The target is a bacterial 4Fe-4S domain-containing protein.

Target sequence: MLLHDCKITKVGRSLCNPEWIAVRAELSDDIGEVLPYLNAVVKNAVYTPEVQNLNFKIEAGAISLMPREIIVGQVTCEEDGVKVLDYVKRLINDTWEKRAGITPVHERKGEIKAKDILDFLPRTNCRDCGLPTCFAFAVALVKGQKRLQDCSALSKPESAQDKEALARLLQTGTTEEVAK

Starting minibinder sequence: SEEKRELLKDLIWLFFLMSPDGDDSALSAIAELASGGGPEEMRDAFRAIFPDNPRAQELAEQL

Predicted structure:
């Protein structure tokens, strides 16, 4: 377990969007070494290695990671900010534990393509998501126009491994995962 | 550079408080300038994100 604890050091209200707050937390451990692995598994991550900063967005909020600090924004209350911090802590520790199976990306990565996603889809073209093909669904996933839960075949127990792999490729912070 | 890392933390914090739309692409631009520039270039990038906001100039100079 790489990261043991997060301590909230500051809470602030957005000056331009009064429904939003930001939460600043100090980390008990230096997480710098995990950042290239997180960059590999979080699709929308933007990594700046020279200053050890990783930025990404999930449905529940926006996240900025540094070796000893997490800043969370675009949450509506401190309780939701704590849930996002807990989610990020789990993401960090899970990624660290599984790092032997991850090829780290030490630089800003290229865009994920729909072809890369299609390998994990059931390819039934069943149209339950409202789109004519699974490839169209993969394109919509890349553009953020659809979510994994919009494919009913992926929600089946036999597809759980593929769904998990897709979540790691695209964006790991679904509202359901943060709510736990 | 420890000075640049401390400034980056503070500018990211201010970005989350001042951003009306939550567009995090501009946030990463601040970090990229930190990799290649000094503290004043970082402040300039932050001010450029909020071009019609004199408070952004004031806050960035106070850091």
């Amino acid at each position: 377990m790489l990261l043991h604890d997060c301590k909230i050091t500051k809470v602030g209200r957005s000056l331009c969007n009064p429904e939003w707050i930001a939460v600043r937390a100090e980390l008990s451990d230096d997480i710098g070494e995990v950042l290239p692995y997180l960059n590999a598994v979080v699709k929308n991550a933007v990594y700046t290695p020279e200053v050890q900063n990783l930025n990404f967005k999930i449905e529940a909020g926006a996240i900025s990671l540094m070796p000893r600090e997490i800043i969370v924004g675009q949450v509506t209350c401190e309780e939701d900010g704590v849930k996002v911090l807990d989610y990020v802590k789990r993401l960090i520790n899970d990624t660290w534990e599984k790092r032997a199976g991850i090829t780290p990306v030490h630089e800003r990565k290229g865009e994920i393509k729909a072809k890369d996603i299609l390998d994990f889809l059931p390819r039934t073209n069943c149209r339950d998501c409202g789109l004519p093909t699974c490839f169209a669904f993969a394109v919509a996933l890349v553009k953020g126009q659809k979510r994994l839960q919009d494919c009913s075949a992926l929600s089946k127990p036999e597809s759980a491994q593929d769904k998990e792999a897709l979540a790691r490729l695209l964006q790991t912070g679904t509202t359901e995962e943060v709510a736990k | 550079s420890e000075e640049k890392r401390e400034l980056l933390k503070d500018l990211i914090w201010l970005f989350f408080l001042m951003s009306p739309d939550g567009d995090d692409s501009a946030l990463s631009a601040i970090a990229e300038l930190a990799s290649g520039g000094g503290p004043e270039e970082m402040r300039d990038a932050f001010r450029a994100i909020f071009p019609d906001n004199p408070r952004a100039q004031e806050l960035a100079e106070q850091l």

All structures and binding outcomes described here come from computational prediction, not from measurement.

## Trial 1: M18R+P20F

As a result of M18R+P20F, much of the predicted affinity is lost. Binder M18, in helix 1, and P20, in the following loop, originally only graze the target loop around C16. The variant cannot be placed reliably, so its contacts are unknown. Added charge, added bulk or the loss of proline's rigidity could each be responsible.

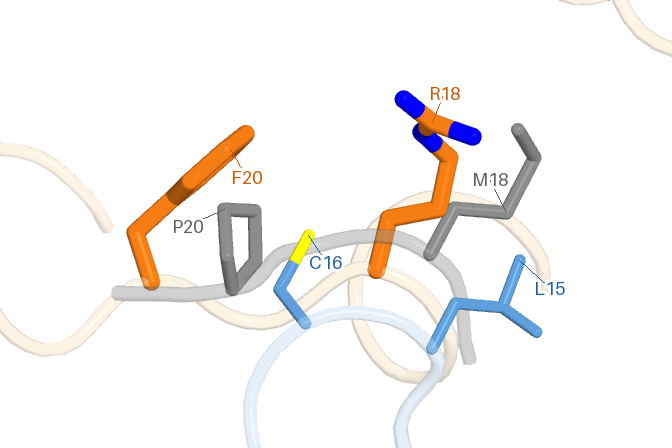
M18R+P20F beside target L15 and C16, with old side chains gray, new ones orange and target residues blue. Each close-up shows one of several predicted models, with close polar atoms joined by dashes; the text follows the consensus of the predictions, so the two can differ.

## Trial 2: L17Q

L17Q appears to have little effect on predicted binding, and the starting sequence remains the working design. The helix 1 leucine rests against target G12, while its backbone hydrogen-bonds to target S14 and L15. Glutamine gives up the G12 contact, keeps those bonds and adds a backbone bond to target C16. A grip made through the main chain may explain the tolerance.

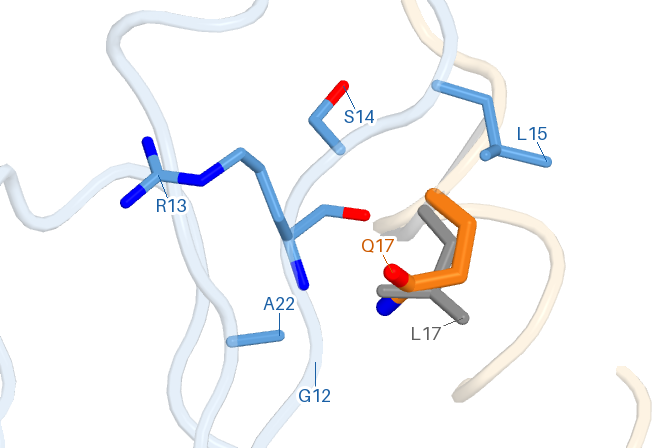
L17Q near target G12, R13, S14 and L15.

## Trial 3: K9F+I12H

Carrying K9F+I12H, the binder is expected to attach less firmly. On helix 1, F9 keeps lysine's contacts with target M66 and E69 and spreads to R24, I70 and I71. H12 trades isoleucine's nonpolar contacts with target M66 and I71 for a hydrogen bond to N55. That may be a poor exchange, though the two mutations cannot be separated.

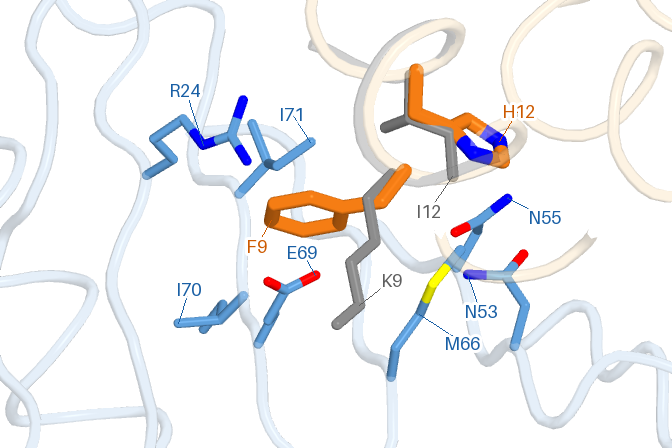
K9F+I12H among target R24, N55, M66, E69 and I71, with the old binder laid onto the new pose.

## Trial 4: D10F+L17N+A31I+S35L

Modelling D10F+L17N+A31I+S35L suggests poorer binding, and gives no dependable placement. D10F removes the charge that pairs with target R24, and L17N shortens the side chain by target G12. On helix 2, A31I and S35L enlarge small residues lying against target T48 and E50. Lost charge pairing and crowding are both plausible causes.

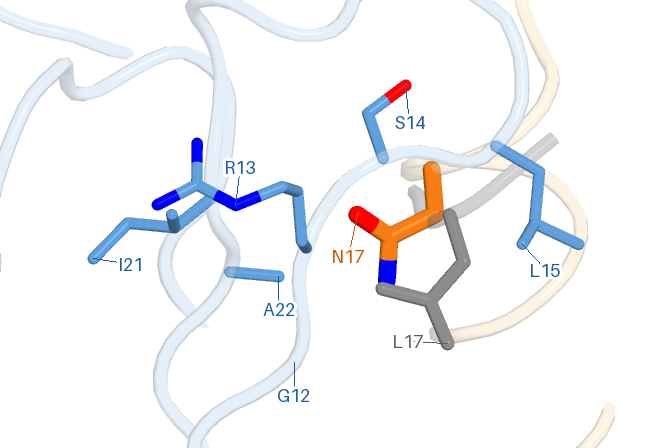
L17N near target G12, S14 and L15, with the variant laid onto the earlier design's pose.

## Trial 5: I12T+G22P+A29L+L33A

If I12T+G22P+A29L+L33A is introduced, the predicted verdict is improvement, and this becomes the working design. The smaller T12 still touches target I71, though not M66, which binder L8 now reaches. In the loop, P22 settles against target W20 and Q74, which glycine only skimmed, and binder D24 engages target F56 and the K57 backbone.

Helix 2 positions 29 and 33 make no lasting target contact here. Proline may usefully stiffen the loop, but no single mutation can take the credit.

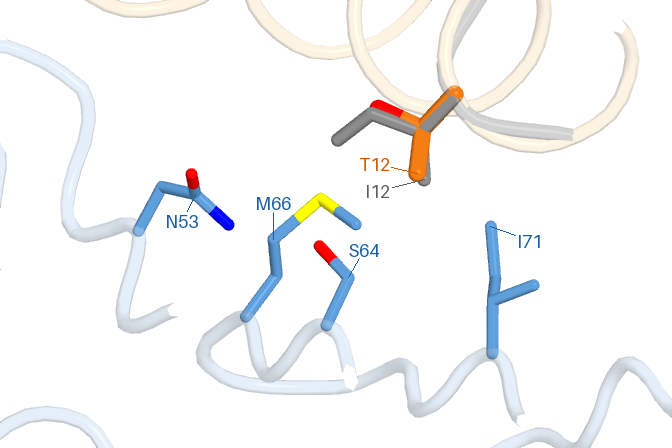
I12T beside target N53, S64, M66 and I71.

## Trial 6: S35A

As a result of S35A, predicted affinity is gained, and the mutation joins the working design. Both side chains lie against target E50, so the contacts do not explain the gain. Alanine favors a helix more than serine does and has no hydroxyl to strip of water, either of which could help.

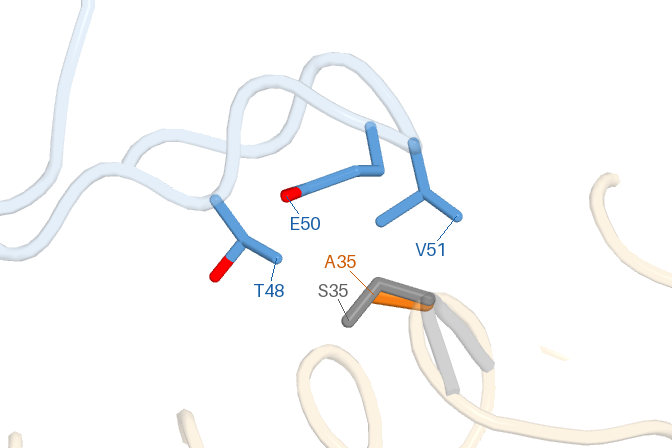
S35A near target T48, E50 and V51, with the old binder laid onto the new pose.

## Trial 7: S28G

S28G appears to impair modelled binding. In the working design, this helix 2 serine touches target V46 and hydrogen-bonds to N55. Glycine loses the bond and hardly reaches either residue. New bonds from binder P22 and D24 to target K57 and F56 evidently do not compensate, and glycine may also loosen the helix.

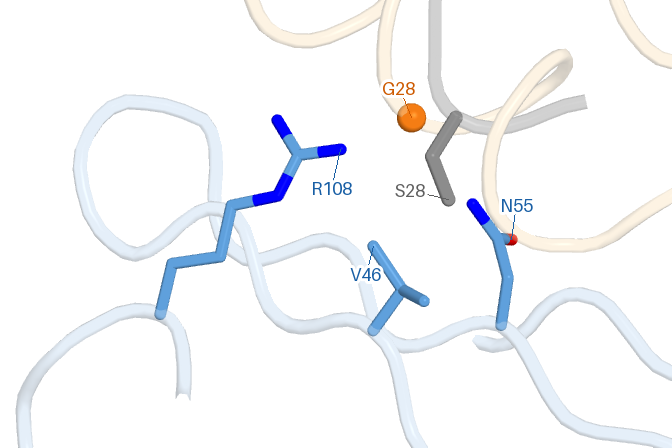
S28G facing target V46, N55 and R108.

## Trial 8: L27E+A35G

Carrying L27E+A35G, the binder is predicted to attach far less firmly. Binder L27 had lain against target N55, and A35 against E50; no trustworthy pose emerges for their replacements. Burying glutamate's charge could be costly, while glycine removes a methyl group and may weaken helix 2.

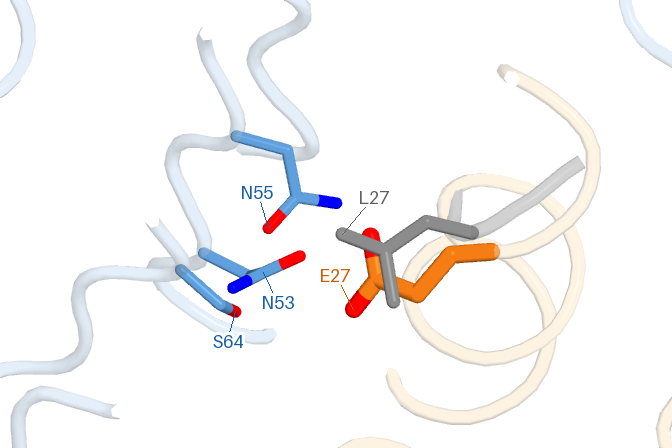
L27E near target N53, N55 and S64, with the variant laid onto the earlier design's pose.

## Trial 9: K9R+S19D+D24E+L27D

Modelling K9R+S19D+D24E+L27D suggests much poorer binding. R9 forms a salt bridge with target E69, but leaves M66 and approaches the like charge of R24. In the loop, D19 gains a hydrogen bond to target S14. E24 loses the contact with target F56 and bonds to K57 through its backbone, while D27 puts a charge where leucine covered target N55.

New polar bonds need not repay the cost of taking charges out of water. Both variants with an acid at position 27 fare badly, although neither isolates it.

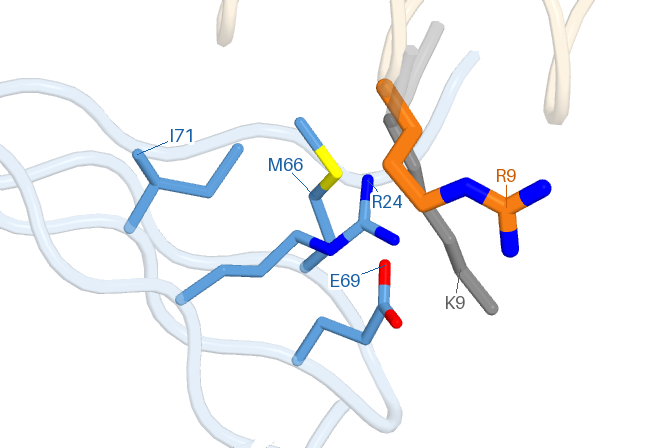
K9R among target R24, M66, E69 and I71.

## Trial 10: L8V

If L8V is introduced, the predicted verdict is impairment. This helix 1 leucine spans target V51, N53 and M66, whereas valine reaches only V51. Both are nonpolar, so the missing length probably matters: the shorter side chain leaves part of the patch uncovered.

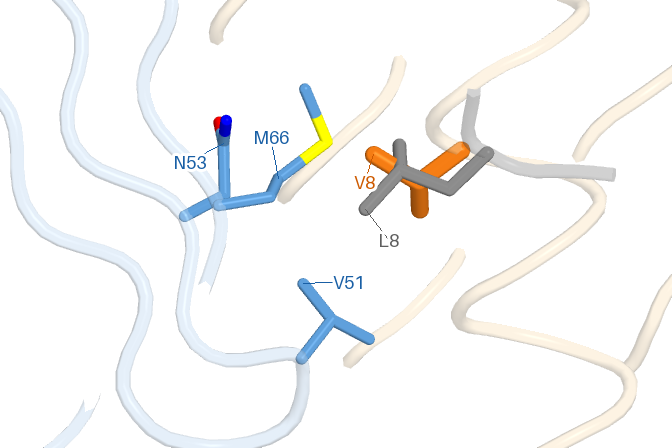
L8V facing target V51, N53 and M66.

## Trial 11: K9D+L17V+M18W+P51W

As a result of K9D+L17V+M18W+P51W, predicted affinity falls steeply. D9 pairs with target R24 but sits near the negative E69, and the salt bridges from binder D10 to target R24 and binder E32 to target R108 disappear. V17 loses the target G12 contact and the backbone bond to S14. V17 and W18 both touch target L15, while loop position 51 stays off the interface. The disturbed charge pairs and backbone bonding may outweigh the added nonpolar contact.

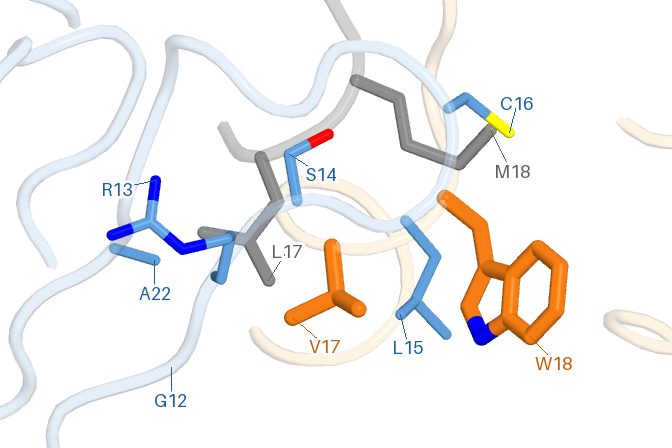
L17V+M18W beside target G12, S14, L15 and C16.

## Trial 12: K9Q+S19L+D24Q+S25V

K9Q+S19L+D24Q+S25V appears to impair predicted binding severely. Q9 retains the contacts with target M66 and E69, without lysine's charge, and L19 loses serine's faint touch on the target loop. On helix 2, Q24 extends from target F56 to V46 and N55, and V25 just brushes target E111. These contacts offer no clear explanation for so large a drop.

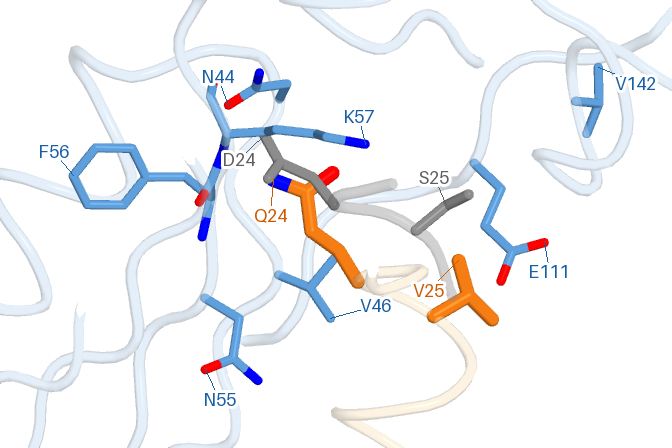
D24Q+S25V near target V46, N55, F56 and E111.

## Trial 13: L29R

Carrying L29R, the binder is expected to attach about as firmly, and the working design keeps leucine. In that design's model, L29 touches target V139, whereas arginine finds no stable partner. Binder F16 also loses contact with target S64. Position 29 seems peripheral enough to accept either character.

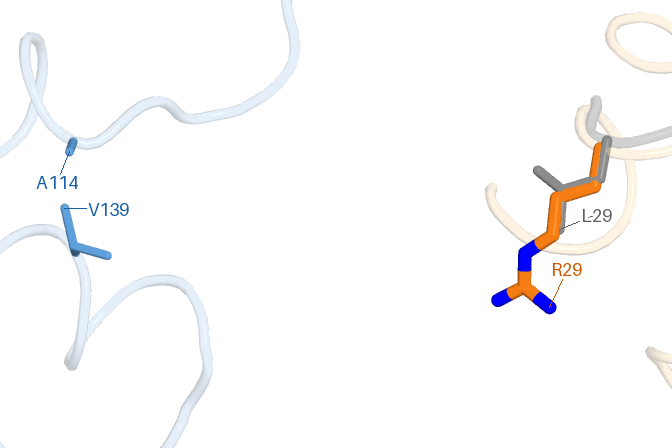
L29R near target A114 and V139.

## Trial 14: T12Y+P20L

Modelling T12Y+P20L suggests poorer binding. Y12 leaves target I71, hydrogen-bonds to N53 and N55 and touches S64, while binder A31 loses contact with target N53. L20 meets target C16 as proline did, but constrains the loop less. As in trial 3, a ring at position 12 gains polar bonding in a weaker design, hinting that this spot suits smaller side chains.

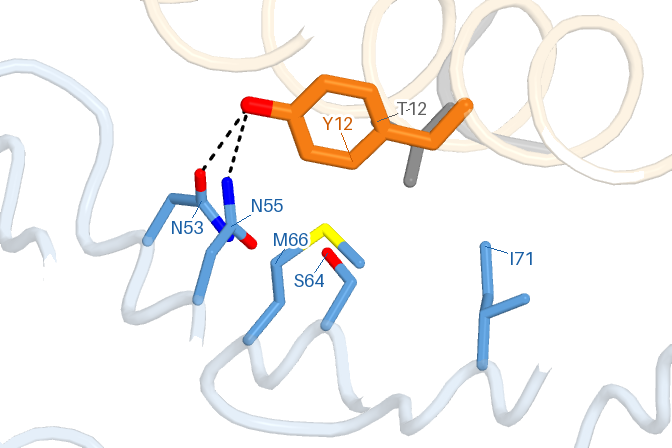
T12Y among target N53, N55, S64 and I71.

## Trial 15: D10Y+A26I+S28N+E32V

If D10Y+A26I+S28N+E32V is introduced, binding is predicted to suffer. N28 preserves serine's contact with target V46 and its bond to N55, and position 26 remains off the interface. D10Y removes the salt bridge to target R24, and E32V removes the one to R108 along with a contact to K113. Losing these charge pairs is the likeliest cause.

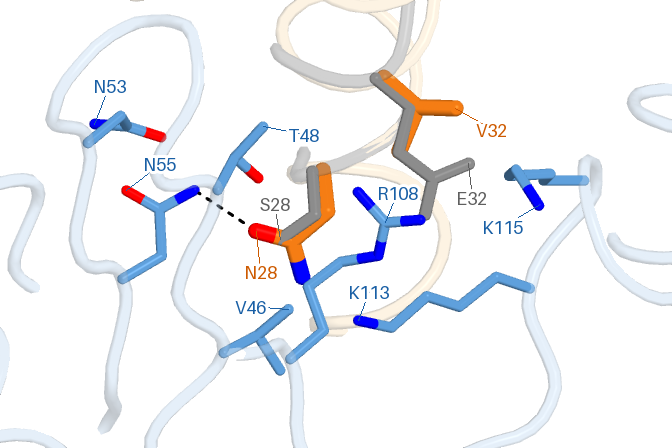
S28N+E32V near target V46, N55, R108 and K113.

## Trial 16: W13F+L17Q

As a result of W13F+L17Q, predicted affinity is gained, and both mutations enter the working design. On helix 1, F13 covers nearly the same target strand surface as tryptophan, K10 to G12 and A22 to R24, though it misses I71 here. Q17 keeps the backbone bonds to target S14 and L15 and bonds its side chain to the R13 backbone. Binder F16 gains target V72, and binder M18 gains target L15.

The smaller ring may let the helix seat better. L17Q alone was neutral, but in a different background, so the pair may act together.

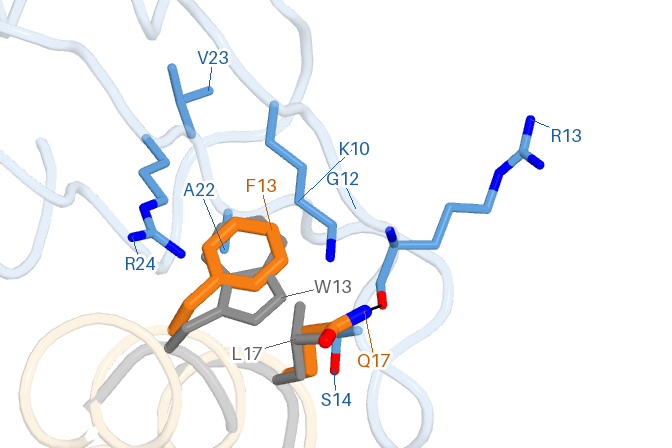
W13F+L17Q against target K10, G12, R13, S14, A22 and R24.

## Trial 17: D24M

D24M appears to improve predicted binding and is carried forward. Aspartate now makes only glancing contact with target F56 and K57, whereas methionine lies along N55, F56 and K57. Binder F16 also gains target I63, and P22 gains target K57. A flexible, nonpolar chain probably covers this strand at little cost in displaced water. Length alone may not suffice, since E24 and Q24 occurred in much weaker designs, albeit with other mutations.

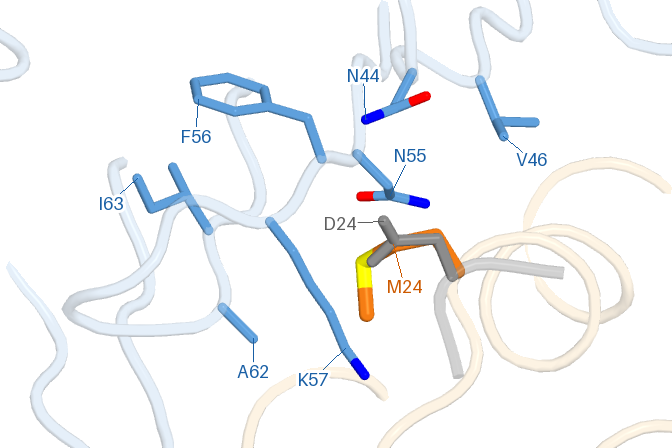
D24M along target N55, F56 and K57.

## Trial 18: A45V

Carrying A45V, the binder is expected to attach with about equal firmness, and the working design keeps alanine. Position 45 lies on helix 3, where neither side chain holds any contact with the target, which fits the lack of effect.

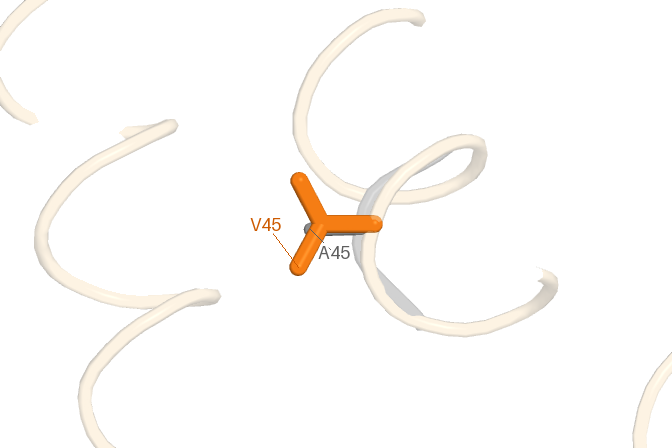
A45V, with no target residue close enough to draw.

## What the target wants

The best design is the one from trial 17. It carries I12T+W13F+L17Q+G22P+D24M+A29L+L33A+S35A, has a confidently modelled interface and is predicted to bind far better than the start.

Final sequence: SEEKRELLKDLTFLFFQMSPDPDMSALSLIAEAAAGGGPEEMRDAFRAIFPDNPRAQELAEQL

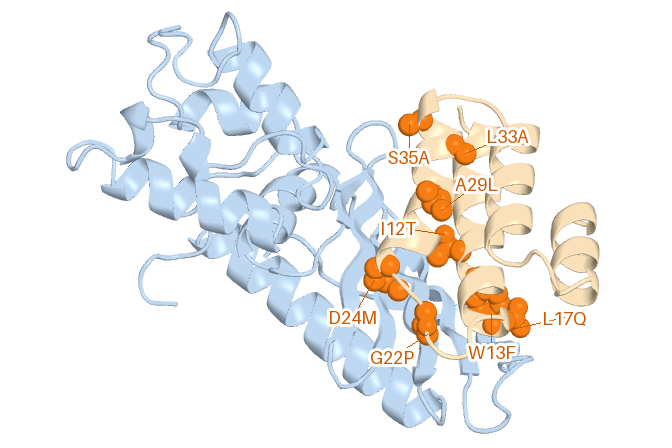
The final complex, with the target pale blue, the binder pale orange and side chains that differ from the start as orange spheres.

The predictions favor nonpolar cover of the target's strands. On binder helix 1, that means leucine's reach at 8 for target V51 and M66, a compact residue at 12 by target I71, and phenylalanine at 13 over target G12 and A22 to R24. Binder F16, never varied, lies over target A62 to S64 and I71 to G73. On helix 2, they favor methionine at 24 along target N55 to K57, leucine at 27, and alanine at 35 against target E50.

The favored polar anchors are backbone bonds from binder Q17 to target S14 and L15, a hydrogen bond from binder S28 to target N55, and acids at binder 10 and 32 facing target R24 and R108. The best design also keeps K9 and has loop prolines at 20 and 22.

The predictions argue against shortening binder L8 or putting glycine at 28. Less certainly, because these changes came in groups, they disfavor rings at 12, acids at 27, replacing K9 or P20, and removing the salt bridges. Extra contacts alone are no guarantee of better predicted binding.